Designing a minibinder against a Knoellia sinensis septum formation domain protein

The target is a septum formation domain protein from the bacterium Knoellia sinensis, and the sequence used here may be just one domain of it. The site takes in several strands, along with neighboring loops and helices, and mixes acidic and hydrophobic side chains.

Target sequence: MCVNLADEKNEFEVTVTDCRDAHDSEVMLRTKLSGDRTWPGDVAVEAAAEPVCLKAFESYVGIAYDESRLDWDLITTVKEDWEAGDRTIICMVFDPDAETSTEAFKGSGL

Starting binder, 71 residues: QLRLPDPGVYRVRIDPAALAEARRAAGRRGSASIEVEVTSPRGTKAYRLRSPPLTPRRILARIRAIILALQ

In silico complex, binder last:
């Protein structure tokens, strides 16, 4: 997938096209955290997401995070969406030492 | 695997002061988070990105992942 950026004073416009070229990161998991609609705070959400994303990492990459040269990252909903019932998180994997990769991270054992 | 996203222009808005603060925090603590707004053909939704370091390239990678996940 190819993404094109037009930078306009801290706003970005991207055009999405289908492309199998070099990429920066991969989504390992999109899921919802357990809990009620009371916003627990950014730190608590990140702490709850960490074990979920690390389990997904091992399944996705093929080795444990502690043994891998790859890193993981997190995207979450914001307070307002959480309080509306949306507790979605997205777990990502990327290579911290590379700008892009032509190799897939899934099943790589890296 | 994610489905092919809808074609179109996606706009991402990031508060410059929040971005600058997040970059300073990431330098001290190894990670930080920022809030972004993504406007797509289906509407506007906010997301929180946790990513160190917050370089333009890594921000773009997170935007790409959000767009893919919206499909």
């Amino acid at each position: 997938m190819c993404v094109n950026l037009a930078d306009e004073k801290n706003e970005f416009e991207v055009t999405v096209t289908d492309c199998r070229d070099a990429h920066d990161s991969e989504v390992m998991l999109r899921t919802k955290l357990s809990g009620d609609r009371t916003w627990p705070g950014d730190v608590a959400v990140e702490a709850a997401a960490e074990p979920v994303c690390l389990k997904a990492f091992e399944s996705y990459v093929g080795i444990a995070y502690d043994e891998s040269r790859l890193d993981w990252d997190l995207i979450t909903t914001v307070k307002e969406d959480w309080e509306a019932g949306d507790r979605t998180i997205i777990c990502m994997v990327f290579d911290p030492d590379a700008e892009t990769s032509t190799e897939a991270f899934k099943g790589s054992g890296l | 695997q994610l489905r092919l996203p809808d074609p179109g222009v996606y706009r991402v808005r990031i508060d410059p002061a929040a971005l600058a603060e997040a970059r300073r925090a990431a330098g001290r603590r190894g990670s930080a988070s920022i809030e972004v707004e993504v406007t797509s053909p289906r509407g506007t939704k906010a997301y929180r990105l946790r990513s160190p370091p917050l370089t333009p390239r890594r921000i773009l990678a997170r935007i790409r992942a959000i767009i893919l996940a919206l499909q």

The starting binder has no reliably predicted position on the target. A script picks the mutations, always in the binder, and each mutant is built on and compared with the best design so far. All structures and binding changes here come from computation, and none is measured.

Problem: The first mutant carries p.Val12Leu in strand 1, p.Tyr47Ile in strand 3 and p.Arg57His in helix 2, where no contacts can yet be assigned. Does this improve, impair or maintain predicted binding?

Solution: It likely maintains it. The model still cannot place the binder with confidence, and the starting design stays.

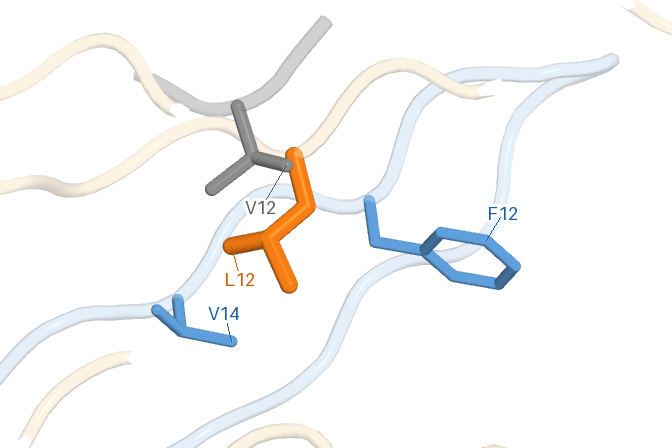
Binder p.Val12Leu near target Phe12 and Val14, with the old side chain gray, the new one orange and target residues blue. Here and below, any dashes link polar atoms that lie close in one sampled model; the text goes by what most predictions agree on, which may be fewer bonds.

Problem: Would p.Lys45Arg in strand 3 with p.Arg57Gln in helix 2, again with no known contacts, be expected to raise or lower binding?

Solution: Neither, most likely. Arg45 forms modelled salt bridges with the target's Asp81 and Asp86, and Gln57 rests against its Glu99, but these bring no clear gain and the mutations are dropped.

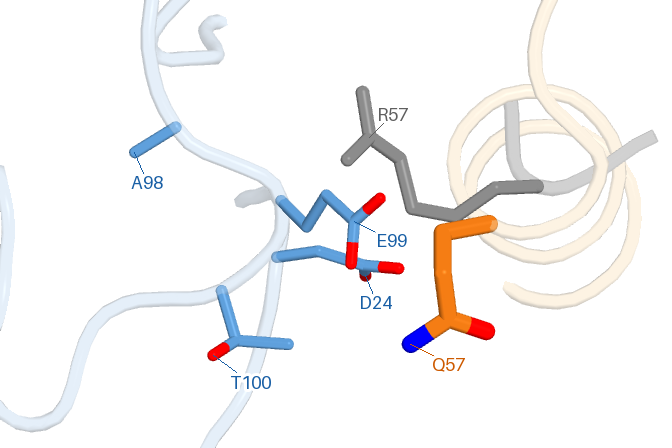
Binder p.Arg57Gln with target Asp24, Ala98, Glu99 and Thr100.

Problem: If we swap in p.Ser33His in strand 2 and p.Arg48Leu in strand 3 of the unplaced binder, is it predicted to hold on any differently?

Solution: Not really. Its position remains uncertain, so we learn little about either residue.

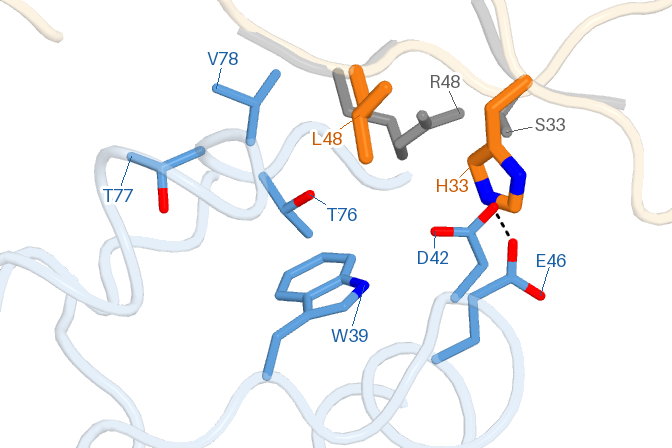
Binder p.Arg48Leu and p.Ser33His with target Trp39, Asp42, Glu46 and Thr76 to Val78.

Problem: Val12 in strand 1 and Ala46 in strand 3 have no established partners. Are p.Val12Ala and p.Ala46Leu predicted to strengthen or weaken binding?

Solution: Neither; predicted binding stays about the same. Shrinking one hydrophobic side chain and enlarging another still yields no dependable interface.

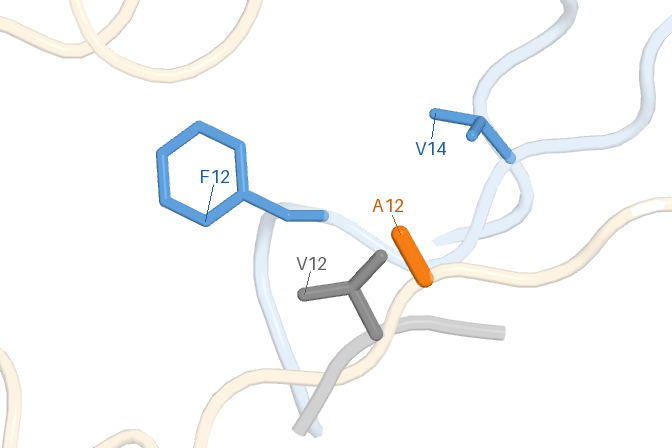
Binder p.Val12Ala near target Phe12 and Val14.

Problem: Do p.Glu35Ile in strand 2 and p.Ala61His in helix 2, also without assigned contacts, improve, impair or maintain predicted binding?

Solution: They likely impair it. With neither version confidently docked, contacts cannot explain why. We keep the starting design.

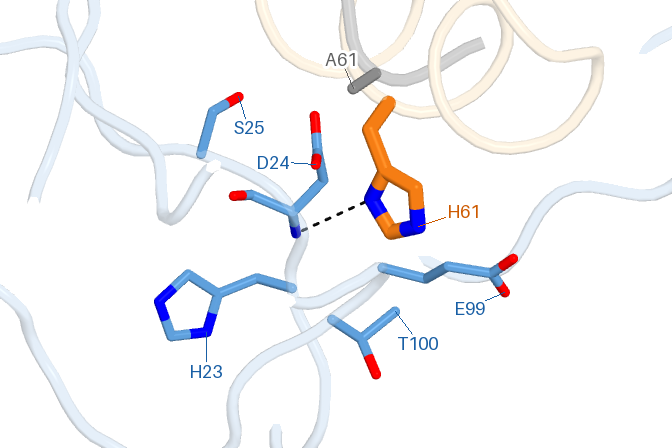
Binder p.Ala61His with target His23 to Ser25, Glu99 and Thr100.

Problem: Would p.Val9Thr in strand 1 with p.Arg62Met in helix 2, at positions with no known partners, be expected to raise or lower binding?

Solution: Raise it, most likely, and by a lot. The binder now settles into place, with Thr9 against the target's Glu13 and Met62 against its Asp73, Ile75 and Met92. Flexible, uncharged methionine plausibly suits that partly hydrophobic patch better than arginine, although the mutations are not tested separately. Both are kept in the new best design so far.

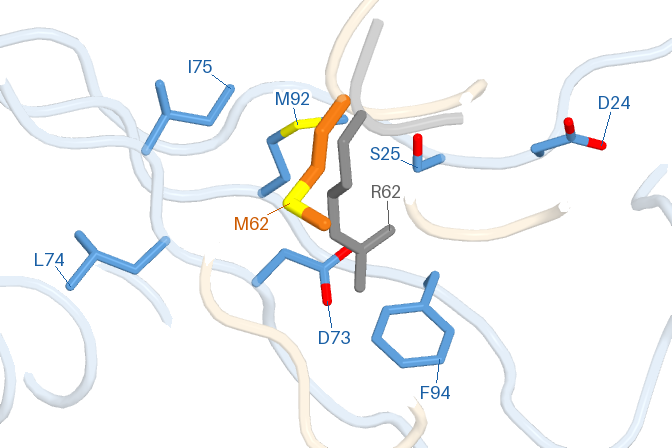
Binder p.Arg62Met with target Asp24, Ser25, Asp73 to Ile75, Met92 and Phe94.

Problem: The binder's Leu4, in a loop, has no lasting contact, while Pro16 in helix 1 lies against target Asn10. With p.Leu4Lys and p.Pro16Leu, is it predicted to hold on any differently?

Solution: Yes, it is predicted to hold on better, and both mutations carry forward. Lys4 finds no regular partner and Leu16 still meets Asn10, while binder Arg13 and Pro53 lose touch with target Asn10 and Phe94, respectively. These contacts do not explain the gain.

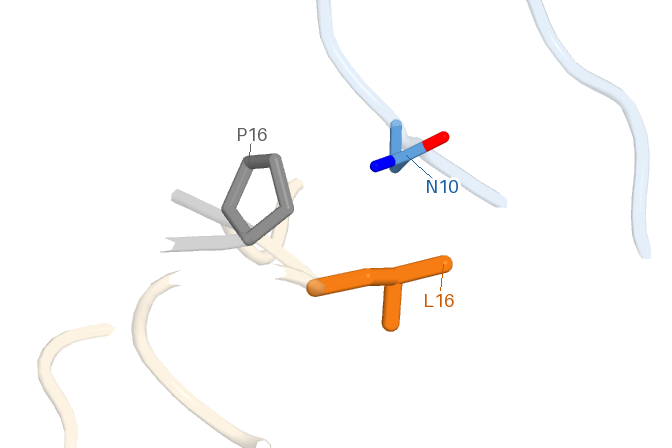
Binder p.Pro16Leu beside target Asn10.

Problem: Binder loop residue Ile14 leans on target Phe12 and makes a backbone hydrogen bond with Asn10. In strand 3, Arg48 forms a salt bridge with target Asp42 and a backbone bond with Thr76, and Ser51 hydrogen-bonds to target Asp73. Are p.Ile14Asn, p.Arg48Val and p.Ser51Val predicted to strengthen or weaken binding?

Solution: They are predicted to weaken it greatly, and the binder loses its defined position. Removing a hydrophobic contact and the partners of both aspartates at once may be too much, but no single mutation can be blamed.

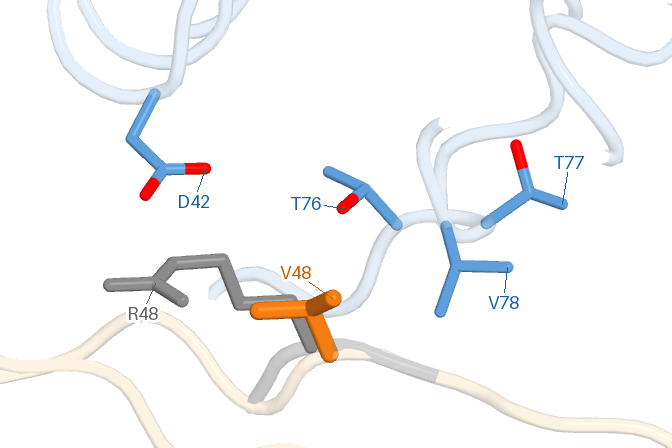
Binder p.Arg48Val with target Asp42 and Thr76 to Val78.

Problem: Binder Arg48 pairs with target Asp42, and Leu60 in helix 2 grazes target Met1 and Phe12. Do p.Arg48Val and p.Leu60Gln improve, impair or maintain predicted binding?

Solution: They likely impair it severely. Val48 keeps the backbone bond to target Thr76 and touches Val78, but cannot make a salt bridge, and binder Arg50 leaves target Trp72 for Asp42 and Thr76. Polar Gln60 meets the target's hydrophobic Val3. Either change could be costly.

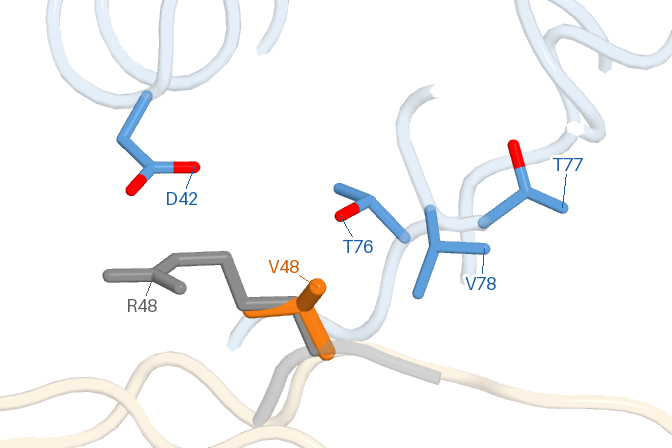
Binder p.Arg48Val alongside target Asp42, Thr76, Thr77 and Val78.

Problem: Binder Thr9 sits against target Glu13, and Leu16 against target Asn10. Would p.Thr9Ala with p.Leu16Ala be expected to raise or lower binding?

Solution: Neither, most likely, so the best design so far stands. Ala9 still reaches Glu13, Ala16 just brushes Asn10, and binder Arg11 loses its salt bridge to Glu13. Neither larger side chain seems essential, which hints that Met62 matters more than Thr9 in their shared gain.

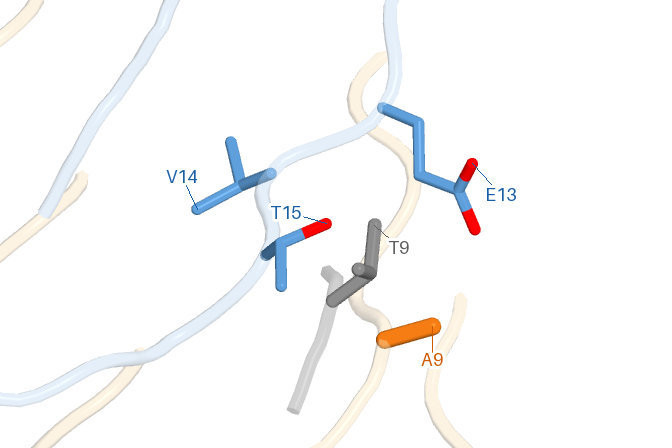
Binder p.Thr9Ala with target Glu13, Val14 and Thr15.

Problem: Binder Lys45 touches target Asp81 and forms a salt bridge with Asp86, while Ile67 in helix 2 rests on target Val14. With p.Lys45Ala and p.Ile67Leu, is the binder predicted to hold on any differently?

Solution: Yes, it is predicted to lose some hold. Ala45 no longer reaches the aspartates, and Leu67 only skims target Met1 and Val16. The lost charge pair, the looser packing or both may be responsible.

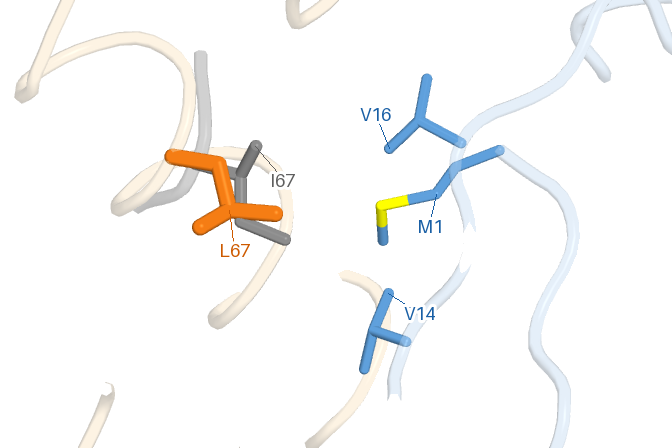
Binder p.Ile67Leu with target Met1, Val14 and Val16.

Problem: Along binder helix 2, Arg57 touches target Glu99, Ile66 lies on target Ile75, and Ala69 grazes target Arg30. Are p.Arg57Val, p.Ile66Phe and p.Ala69Leu predicted to strengthen or weaken binding?

Solution: They are predicted to weaken it sharply. Val57 meets the target's Glu99 and Thr100, Phe66 its Ile75, and Leu69 its Ile90. Binder Lys45 gains a salt bridge to target Asp81, while Arg50 slips off target Glu46. Extra bulk may keep the helix from seating well, and valine brings no positive charge to an acidic area.

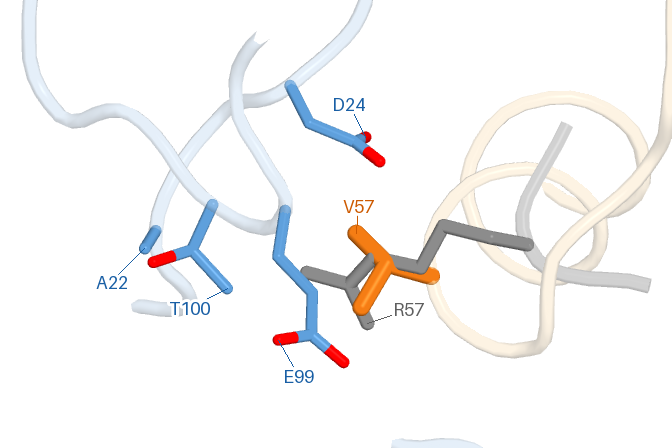
Binder p.Arg57Val with target Ala22, Asp24, Glu99 and Thr100.

Problem: Binder loop residue Arg29 has no regular partner, Leu49 in strand 3 lies on target Ile75, and Leu60 grazes target Met1 and Phe12. Do p.Arg29His, p.Leu49Asp and p.Leu60Ile improve, impair or maintain predicted binding?

Solution: They likely impair it badly. His29 stays clear of the target, and Ile60 meets target Val3 and Leu5. Asp49 puts a negative charge against Ile75 and close to target Asp73, making it the natural suspect. Binder Arg48 also gives up target Asp42 to Arg50, which leaves target Trp72.

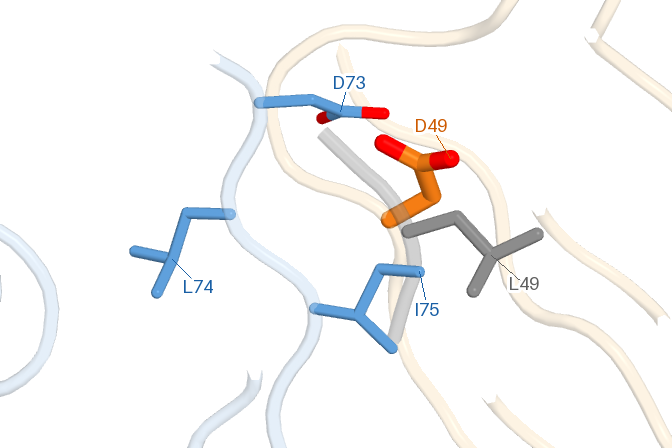
Binder p.Leu49Asp with target Asp73, Leu74 and Ile75.

Problem: Binder Leu2, in a loop, brushes target His23. Tyr10 in strand 1 covers target Val16 and bonds to the Val14 backbone, while Arg64 in helix 2 has no lasting contact. Would p.Leu2Ile, p.Tyr10Lys and p.Arg64Phe be expected to raise or lower binding?

Solution: Lower it, most likely, and steeply. Ile2 loses contact, Lys10 only skims target Glu13 and Val14, and Phe64 settles on target Met1 and Val16. The backbone bonds from binder positions 8 and 10 both vanish, suggesting that strand 1 peels away from the target.

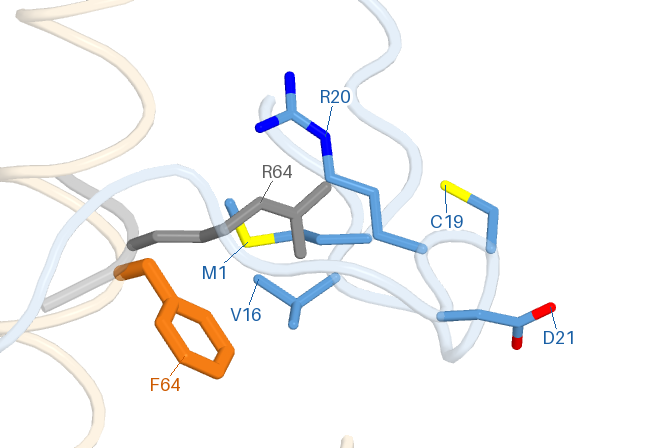
Binder p.Arg64Phe with target Met1, Val16 and Cys19 to Asp21.

Problem: Binder Tyr47, Leu49 and Ile66 all press on target Ile75. With p.Tyr47Phe, p.Leu49Ile and p.Ile66Leu, is the binder predicted to hold on any differently?

Solution: Yes, it is predicted to hold on better, and this becomes the best design so far. All the new side chains stay on Ile75, and Leu66 also reaches target Ile90. Elsewhere a few contacts go, but binder Lys45 and Arg57 gain salt bridges to target Asp81 and Asp21, respectively, and Pro56 meets target Phe12. Together, these modest changes probably refine the hydrophobic fit.

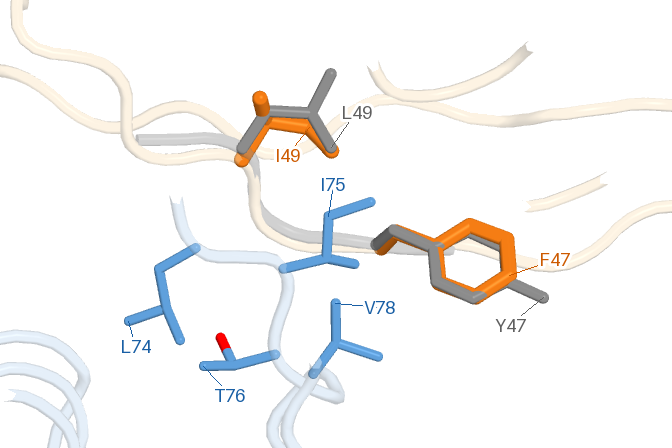
Binder p.Tyr47Phe and p.Leu49Ile with target Leu74 to Thr76 and Val78.

Problem: Binder Leu60 now nestles against target Val3, Phe12 and Val14, and Ala69 against target Val27. Are p.Leu60Gln and p.Ala69Met predicted to strengthen or weaken binding?

Solution: They are predicted to weaken it greatly, and the binder shifts on the target. Gln60 moves to target Leu5, Met69 reaches target Ile75, Thr76 and Thr88 to Ile90, and binder Arg57 loses its salt bridge. A polar residue in a hydrophobic patch, or a long one where alanine fits, could displace the helix.

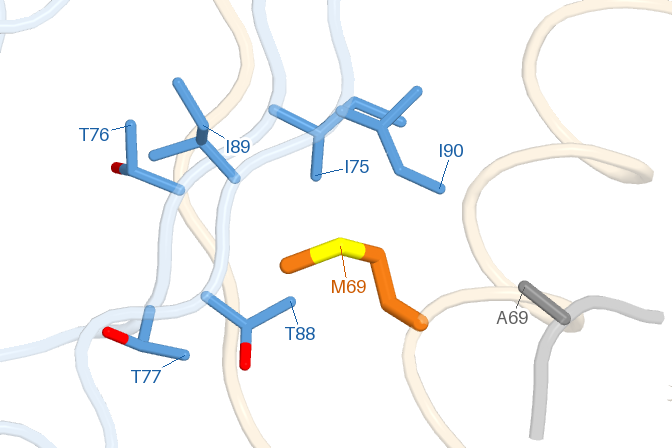
Binder p.Ala69Met, with the old binder laid onto the new pose, near target Ile75 to Thr77 and Thr88 to Ile90.

Problem: Binder Arg50 in strand 3 lies along target Glu46, Trp72 and Leu74, hydrogen-bonding to the backbone at Trp72 and Leu74. Leu60 sits on target Val3, Phe12 and Val14. Do p.Arg50Glu and p.Leu60Ile improve, impair or maintain predicted binding?

Solution: They likely impair it heavily. Glu50 keeps the Leu74 backbone bond but loses Trp72 and faces the like charge of Glu46. Ile60 retains only Val3. Repulsion and poorer packing may both contribute.

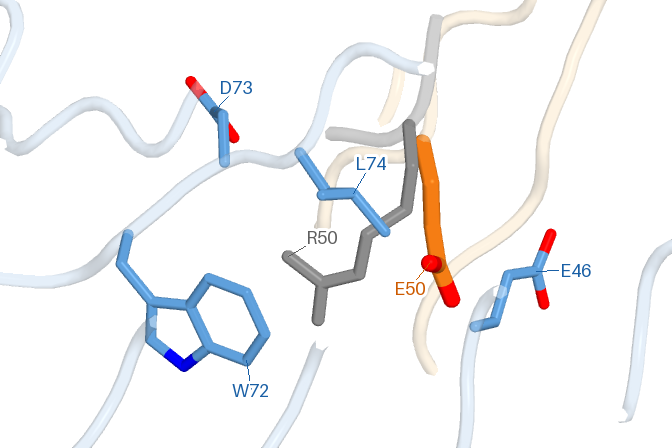
Binder p.Arg50Glu with target Glu46 and Trp72 to Leu74.

Problem: Binder loop residue Gly8 bonds to the backbone of target Val16, Leu16 contacts target Asn10 and Phe12, and Arg50 spans target Glu46, Trp72 and Leu74. Would p.Gly8Met, p.Leu16Asn and p.Arg50Leu be expected to raise or lower binding?

Solution: Lower it, most likely, by a wide margin. Met8 keeps the backbone bond, and Asn16 bonds to Asn10 but leaves Phe12. Leu50 touches target Asp42 and Leu74, abandoning Glu46 and Trp72. Since leucine brings no repelling charge, arginine's own reach and hydrogen bonding may matter, though the accompanying mutations cloud that inference.

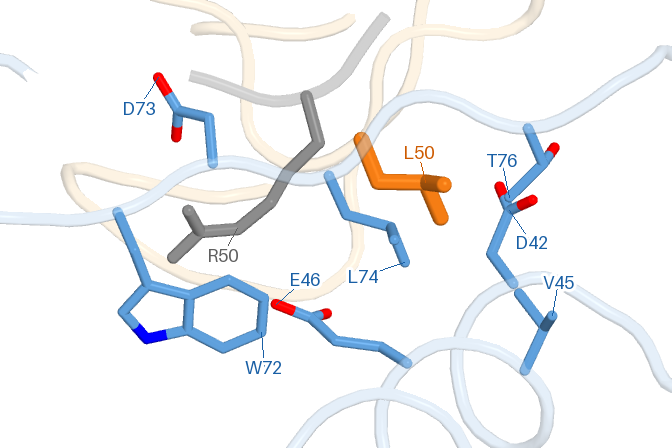
Binder p.Arg50Leu with target Asp42, Val45, Glu46, Trp72 to Leu74 and Thr76.

Problem: Binder Arg11 in strand 1 skims target Glu11, Phe12 and Glu13, while Arg48 pairs with target Asp42. With p.Arg11Trp and p.Arg48His, is the binder predicted to hold on any differently?

Solution: Yes, it is predicted to lose some hold. Trp11 lies on Glu13. His48 still touches Asp42, keeps the backbone bond to target Thr76 and hydrogen-bonds to target Glu46, but the salt bridge is gone. Giving up positive charge at both positions probably suits this acidic surface poorly.

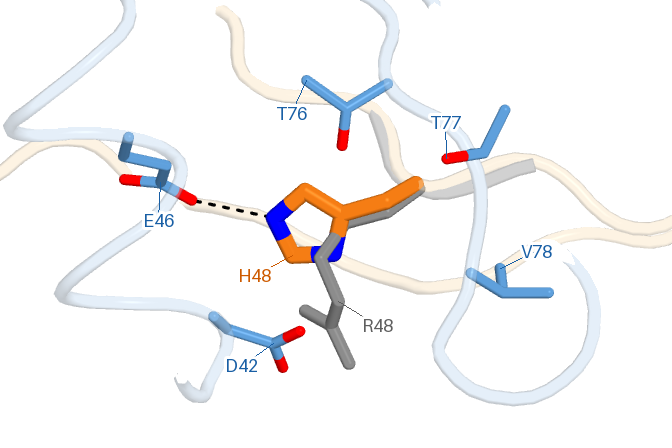
Binder p.Arg48His with target Asp42, Glu46 and Thr76 to Val78.

The best design overall carries p.Leu4Lys, p.Val9Thr, p.Pro16Leu, p.Tyr47Phe, p.Leu49Ile, p.Arg62Met and p.Ile66Leu. Its predicted binding is far better than that of the start, and its interface is modelled with confidence.

Final binder: QLRKPDPGTYRVRIDLAALAEARRAAGRRGSASIEVEVTSPRGTKAFRIRSPPLTPRRILAMIRALILALQ

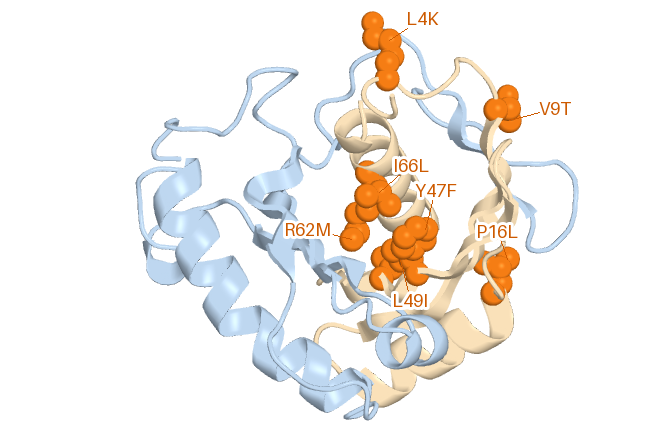
The final complex, with the target pale blue, the binder pale orange and side chains that differ from the start as orange spheres.

So what does this target want? The predictions favor a binder that pairs with its backbone in two places: binder positions 8 to 14 along target Asn10 to Val16, and binder positions 48 and 50 along target Thr76 and Leu74. They also favor snug hydrophobic packing. Binder Phe47, Ile49, Met62 and Leu66 surround target Ile75, while Tyr10, Ile14, Leu60 and Ile67 cover the patch formed by target Val3, Phe12, Val14 and Val16.

Around this core, the predictions favor long, positive side chains. Binder Lys45 meets target Asp81, Arg48 meets Asp42, and Arg50 reaches Glu46 and Trp72. From helix 2, Arg57, Arg58 and Arg64 form salt bridges with target Asp21, Asp73 and Asp24, respectively. Binder positions 9 and 16 appear more forgiving.

Because mutations always arrive in groups, the cautions are inferences. The predictions argue against acidic residues at binder positions 49 and 50, replacing Arg48, Arg50 or Tyr10, exchanging Leu60 for glutamine or even isoleucine, and enlarging Ala69.